# Editing a nanobody against a bacterial ferredoxin

The binder covers a mostly helical face of a bacterial ferredoxin, lined with glutamates and arginines. The binder is a 114-residue nanobody, with three binding loops, CDR1 to CDR3, on a framework. All structures and binding outcomes here are computed, not measured.

Target: MVSSSMTSQEIEACIKACLDCHQVCTEMVMHCLKQGGEHVEPSHIQAMLDCAEICQTSAHFMLRRSPLHGRTCEVCAEACERCASECGRFDDERMKACADACRTCARACRDAAPIALAA

Starting binder: QVQLVESGGGLVQVGGSLRLSCVVSGSISSTYVAGWYRQAPGKRREMVADILASGYTAYAGSVKGRFTISRDNAKKTSYLQMNNVKPEDTGVYYCRLEEDEDYWGQGTQVTVSS

Numbering is sequential along each chain, without an antibody scheme. Edits are always to the binder, and each trial is compared with the parent sequence, the best design so far.

## Trial 1

Q: In CDR2, Y56 packs against target R82 and E86 and hydrogen-bonds to E86. In CDR3, D100 lies near the like-charged target D111. Are Y56G and D100K together likely to harm binding?

A: Yes, likely very harmful. No reliable pose emerges. Glycine removes both ring and hydroxyl, a plausible cause, though D100K may contribute.

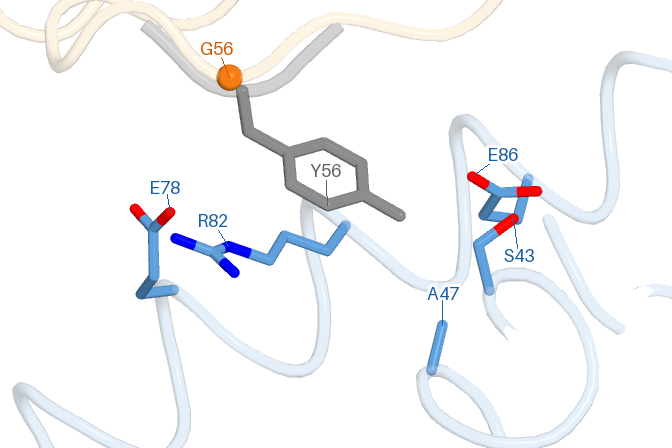
Y56G overlaid on the parent's pose, with the old side chain gray, the new residue orange and target residues, including R82 and E86, blue. Dashes in these pictures mark polar contacts in a single prediction; the description keeps to bonds found in a majority of the models.

## Trial 2

Q: CDR1's T31 rests against target R110, and Y56 meets target R82 and E86. Is the T31L, Y56F variant predicted to bind more tightly or more loosely?

A: Neither; predicted affinity roughly matches the parent's, and the parent stays. However, the binder sits differently: F56 lies against target V24 and A97, while L31 has no consistent contact. The missing hydroxyl may help hold the original placement.

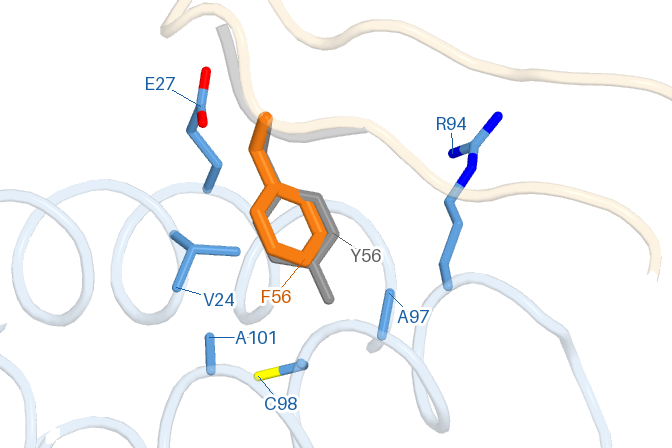
Y56F near target V24 and A97, with the old binder overlaid on the variant's pose.

## Trial 3

Q: The binder's D100 sits near target D111. Does D100E hurt predicted binding?

A: No, it is essentially unchanged, and the edit is not kept. The longer side chain still places a negative charge near D111.

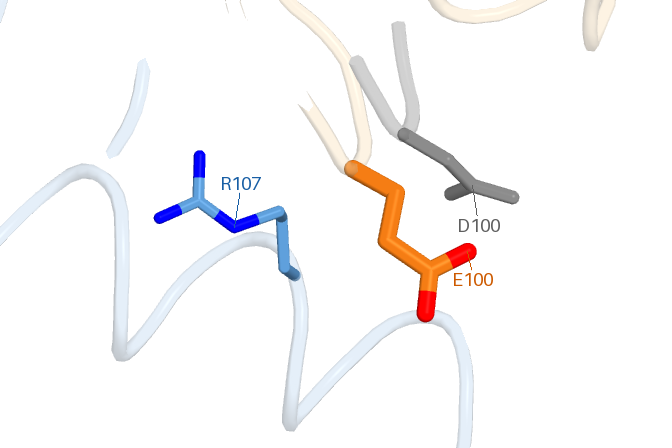
D100E with target R107.

## Trial 4

Q: In CDR2, L52 packs against target E81 and R82, and Y59's backbone hydrogen-bonds to target R89. Do L52Y and Y59E reduce predicted affinity?

A: Yes, sharply, leaving no dependable pose. Tyrosine may crowd position 52, or glutamate may unsettle the backbone at 59.

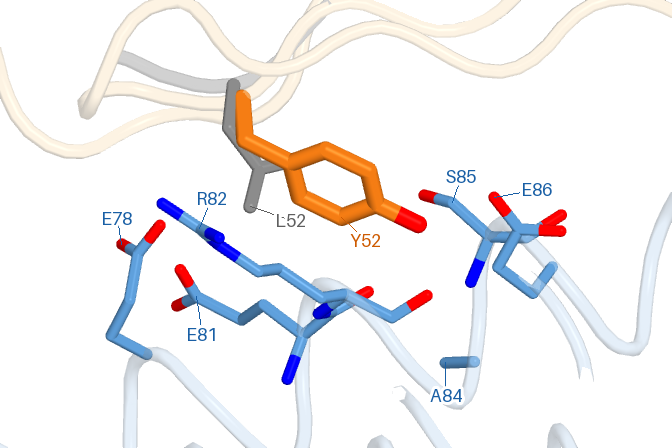
L52Y overlaid on the parent's pose, near target E81 and R82.

## Trial 5

Q: T31 touches target R110, while CDR3's E101 has no lasting target contact. Are T31R and E101K likely to harm binding?

A: No, likely beneficial, and this becomes the parent sequence. R31 lies near the like-charged R110, and K101 only grazes target R107, so neither obviously explains the gain. Elsewhere, binder V33 gains packing with target E81 and binder E98 with R107, while binder A58 loses it with target E86.

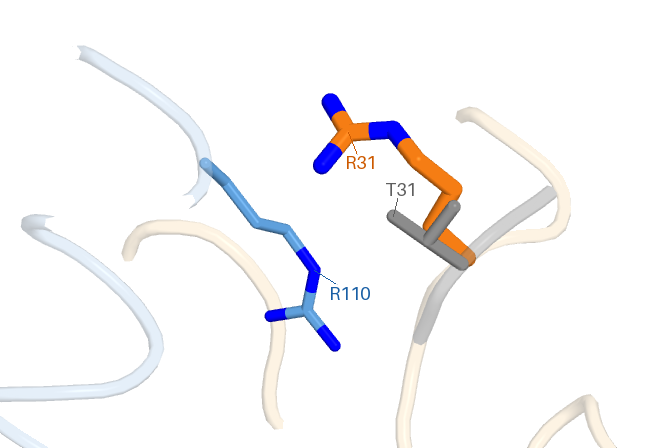
T31R with target R110.

## Trial 6

Q: CDR1's V33 touches target E81, and CDR3's E99 makes a backbone hydrogen bond to target R107. Is the V33I, E99Y variant predicted to bind more tightly or more loosely?

A: More tightly, and both edits carry forward. I33 still meets E81. Y99 keeps the R107 bond, adds a backbone bond to target R110 and packs against it. Aromatic rings suit arginine's flat, charged end, which may help, although I33 could share the credit.

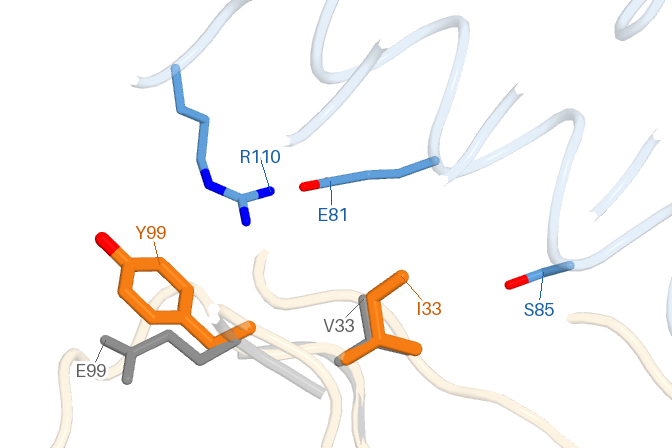
E99Y and V33I with target E81, S85 and R110.

## Trial 7

Q: I33 contacts target E81, and L52 contacts target E81 and R82. Do I33F and L52I hurt predicted binding?

A: Yes, so both are dropped. I52 keeps the same partners, and F33 reaches target A84 and R103 as well as E81. But binder Y99 loses its hold on target R110, packing against R107 instead, and framework M47 leaves target G88. The larger ring may displace its neighbours.

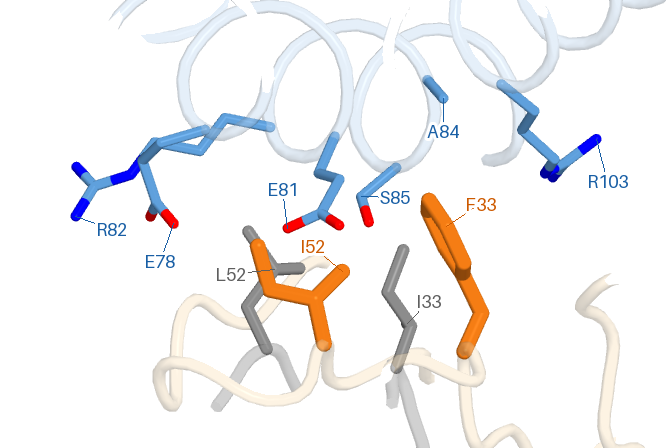
L52I and I33F with target E81, R82, A84 and R103.

## Trial 8

Q: CDR3's E98 packs against and forms salt bridges with target R103 and R107, while D100 brushes target R107 and R110. Do E98M and D100S reduce predicted affinity?

A: No, they leave it about level, and the parent stays. M98 still packs against R103, and S100 grazes R107. The salt bridges go, as do the contacts of binder R31 and Y99 with R110, so these appear dispensable in this combination.

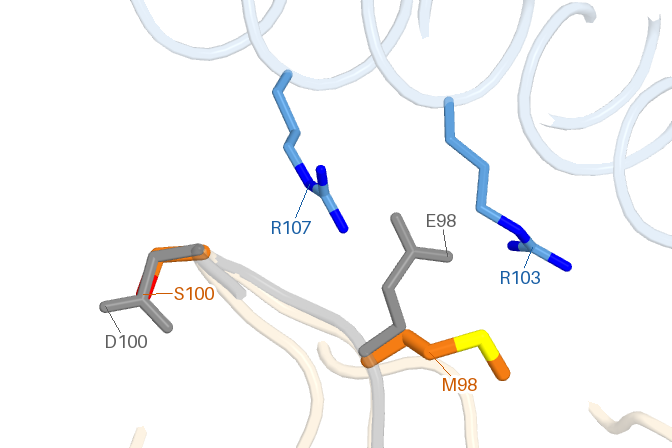
E98M and D100S with target R103 and R107.

## Trial 9

Q: L52 lies against target E81 and R82, and CDR2's S54 hydrogen-bonds to target E78. Are L52M and S54N likely to harm binding?

A: Yes, likely very harmful. Both new residues keep those contacts, and only binder R31's packing on target R110 is lost. The contacts do not explain so large a drop.

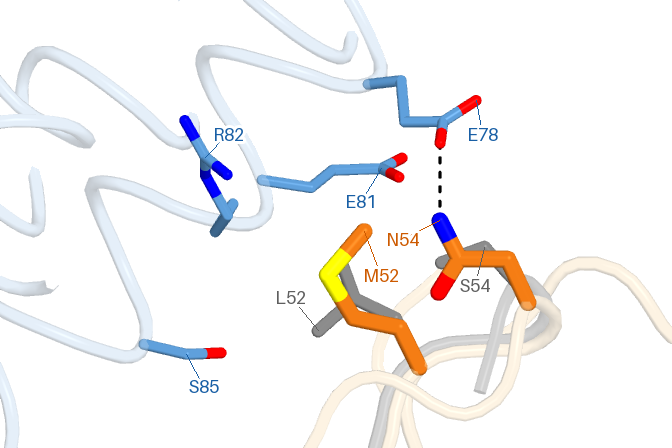
L52M and S54N with target E78, E81 and R82.

## Trial 10

Q: I33 meets target E81, and Y56 meets target R82 and E86. Is the I33M, Y56H variant predicted to bind more tightly or more loosely?

A: Much more loosely, with no convincing pose. Histidine can hydrogen-bond but may be too short to replace tyrosine. The flexible M33 could also contribute.

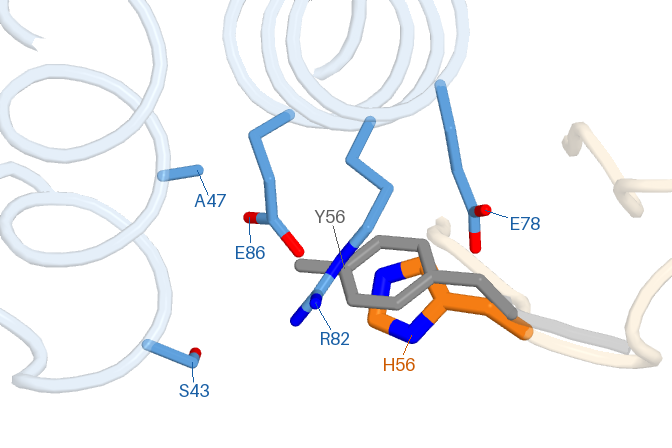
Y56H with target residues including R82 and E86.

## Trial 11

Q: CDR3's D102 forms a salt bridge with target R107. Does D102S hurt predicted binding?

A: No, it helps, and S102 joins the parent sequence. Serine makes no persistent target contact, so the gain has no direct explanation. Binder E98 still pairs with R107, perhaps making a second acid unnecessary.

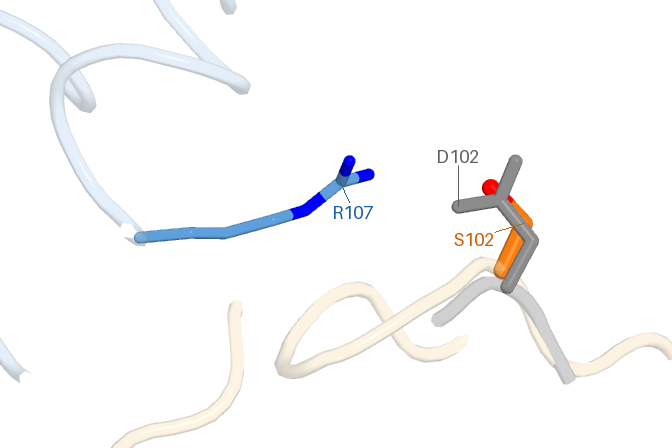
D102S with target R107.

## Trial 12

Q: In this parent, R31 forms a salt bridge with target E74 and packs against target R110. E98 packs against target R103 and pairs with target R107. Do R31S and E98K reduce predicted affinity?

A: Yes, greatly. S31 has no stable contact, K98 sets a positive charge against R103, and binder Y99 loses R110. Since methionine was tolerated at 98, repulsion is a likelier cause than the missing acid, though losing R31 may matter too.

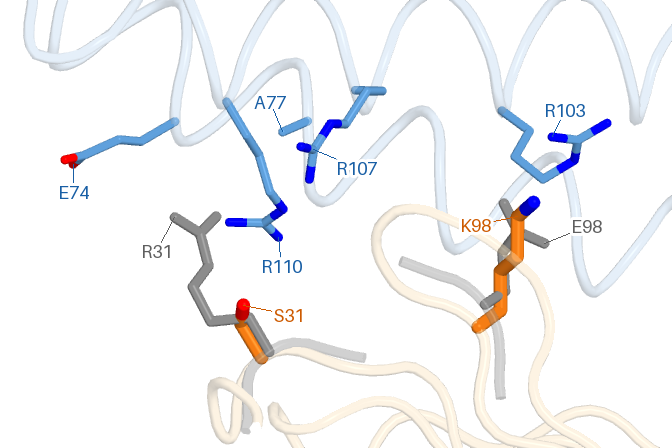
R31S and E98K with target E74, R103, R107 and R110.

## Trial 13

Q: Y56 contacts target R82 and E86, while CDR3's R96 sits near the like-charged target R103. Are Y56P and R96F likely to harm binding?

A: Yes, likely very harmful, and the pose becomes uncertain. Proline loses tyrosine's ring and hydroxyl and constrains the backbone, which may mask any effect of R96F.

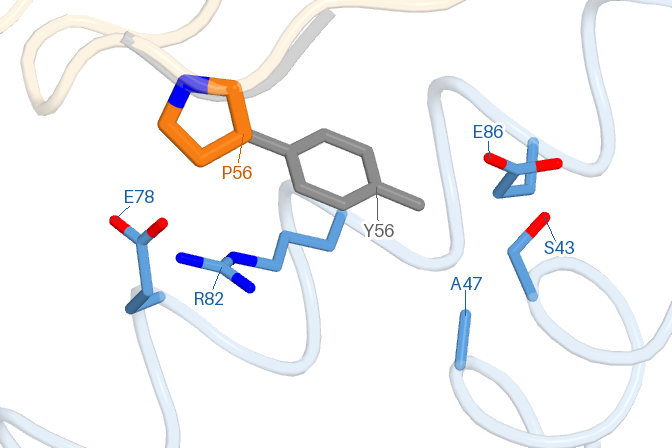
Y56P overlaid on the parent's pose, near target R82 and E86.

## Trial 14

Q: Y56 packs against target R82 and hydrogen-bonds to target E86. Is the Y56L variant predicted to bind more tightly or more loosely?

A: Far more loosely, with no trustworthy pose. This single edit isolates position 56: hydrophobic bulk without the ring and hydroxyl appears insufficient.

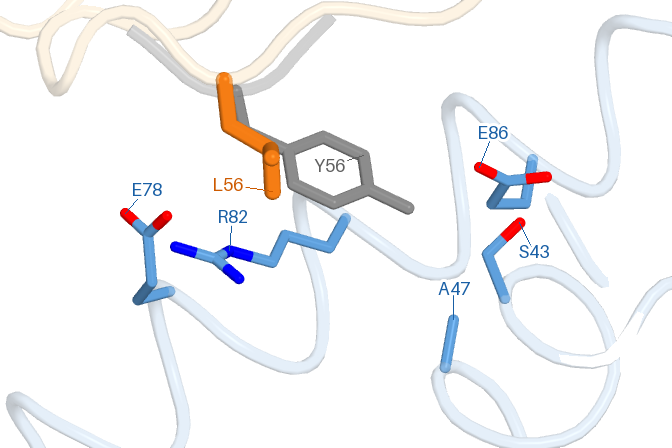
Y56L overlaid on the parent's pose, near target R82 and E86.

## Trial 15

Q: CDR2's A58 packs against target S85 and R89, and Y59's backbone bonds to R89. Do A58S and Y59Q hurt predicted binding?

A: Yes, severely, and no clear pose remains. Serine adds polarity at a close contact, while glutamine removes a ring that may support the backbone. Either could be responsible.

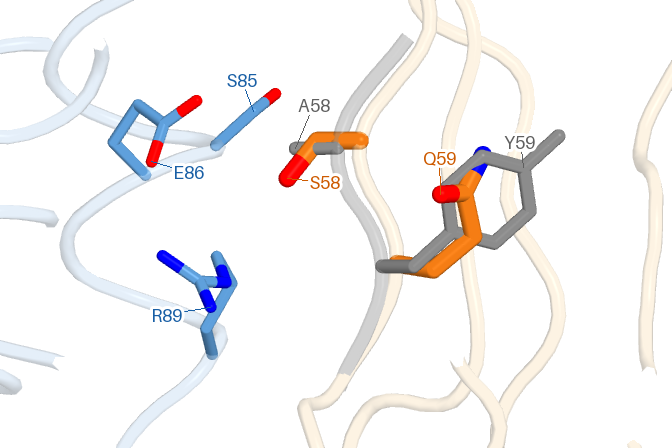
A58S and Y59Q overlaid on the parent's pose, with target S85, E86 and R89.

## Trial 16

Q: I33 touches target E81, and Y56 touches target R82 and E86. Do I33V and Y56L reduce predicted affinity?

A: Yes, steeply, again without a reliable pose. Y56L does this alone, so the trial says little about valine at 33.

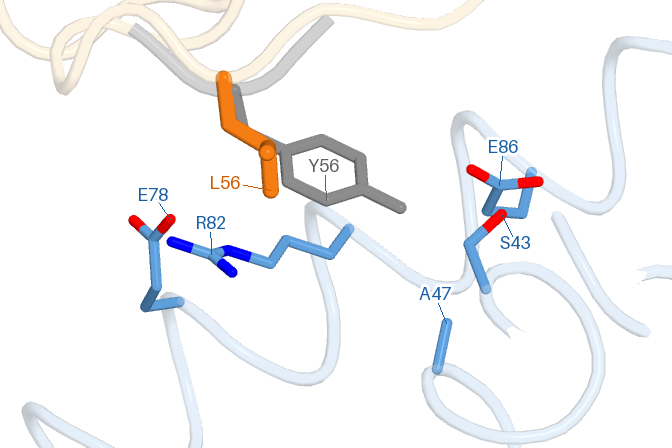
Y56L overlaid on the parent's pose, with target E78, R82 and E86.

## What this target wants

The best design comes from trial 11 and carries T31R, V33I, E99Y, E101K and D102S. It is predicted to bind far better than the start, with a confidently modelled interface.

Final binder: QVQLVESGGGLVQVGGSLRLSCVVSGSISSRYIAGWYRQAPGKRREMVADILASGYTAYAGSVKGRFTISRDNAKKTSYLQMNNVKPEDTGVYYCRLEYDKSYWGQGTQVTVSS

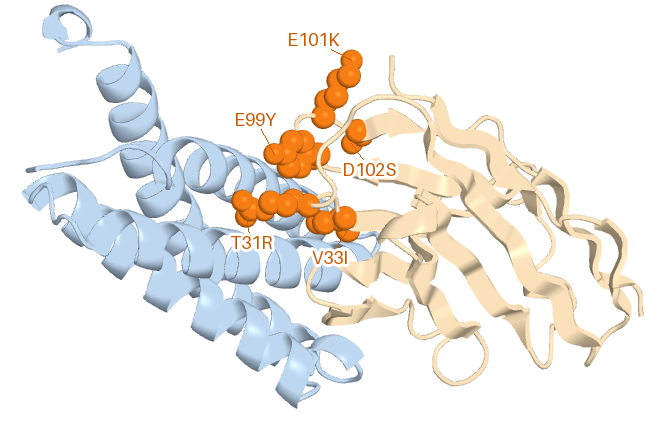
The final complex, with the target pale blue, the binder pale orange and side chains that differ from the start as orange spheres.

The predictions favor leaving CDR2 intact along target residues E78 to R89. The clearest preference is for tyrosine at binder position 56, with packing against R82 and a hydrogen bond to E86. They also favor keeping L52, S54, A58 and Y59, though these were only changed in pairs. Binder D50 bonds to target S85 and framework K64 pairs with target E41, but neither was tested.

In CDR1, the favored design has a long, basic residue at 31, reaching target E74, and a branched aliphatic one at 33, against target E81. In CDR3, it has tyrosine at 99, against target R110, and a small, neutral serine at 102. Position 98 appears to accept glutamate or methionine, and position 100 shows some tolerance.

The predictions argue against replacing Y56 and, less firmly, against a bulky ring at 33 or a positive charge at 98 facing target R103. Extra contacts and salt bridges do not by themselves ensure better predicted binding.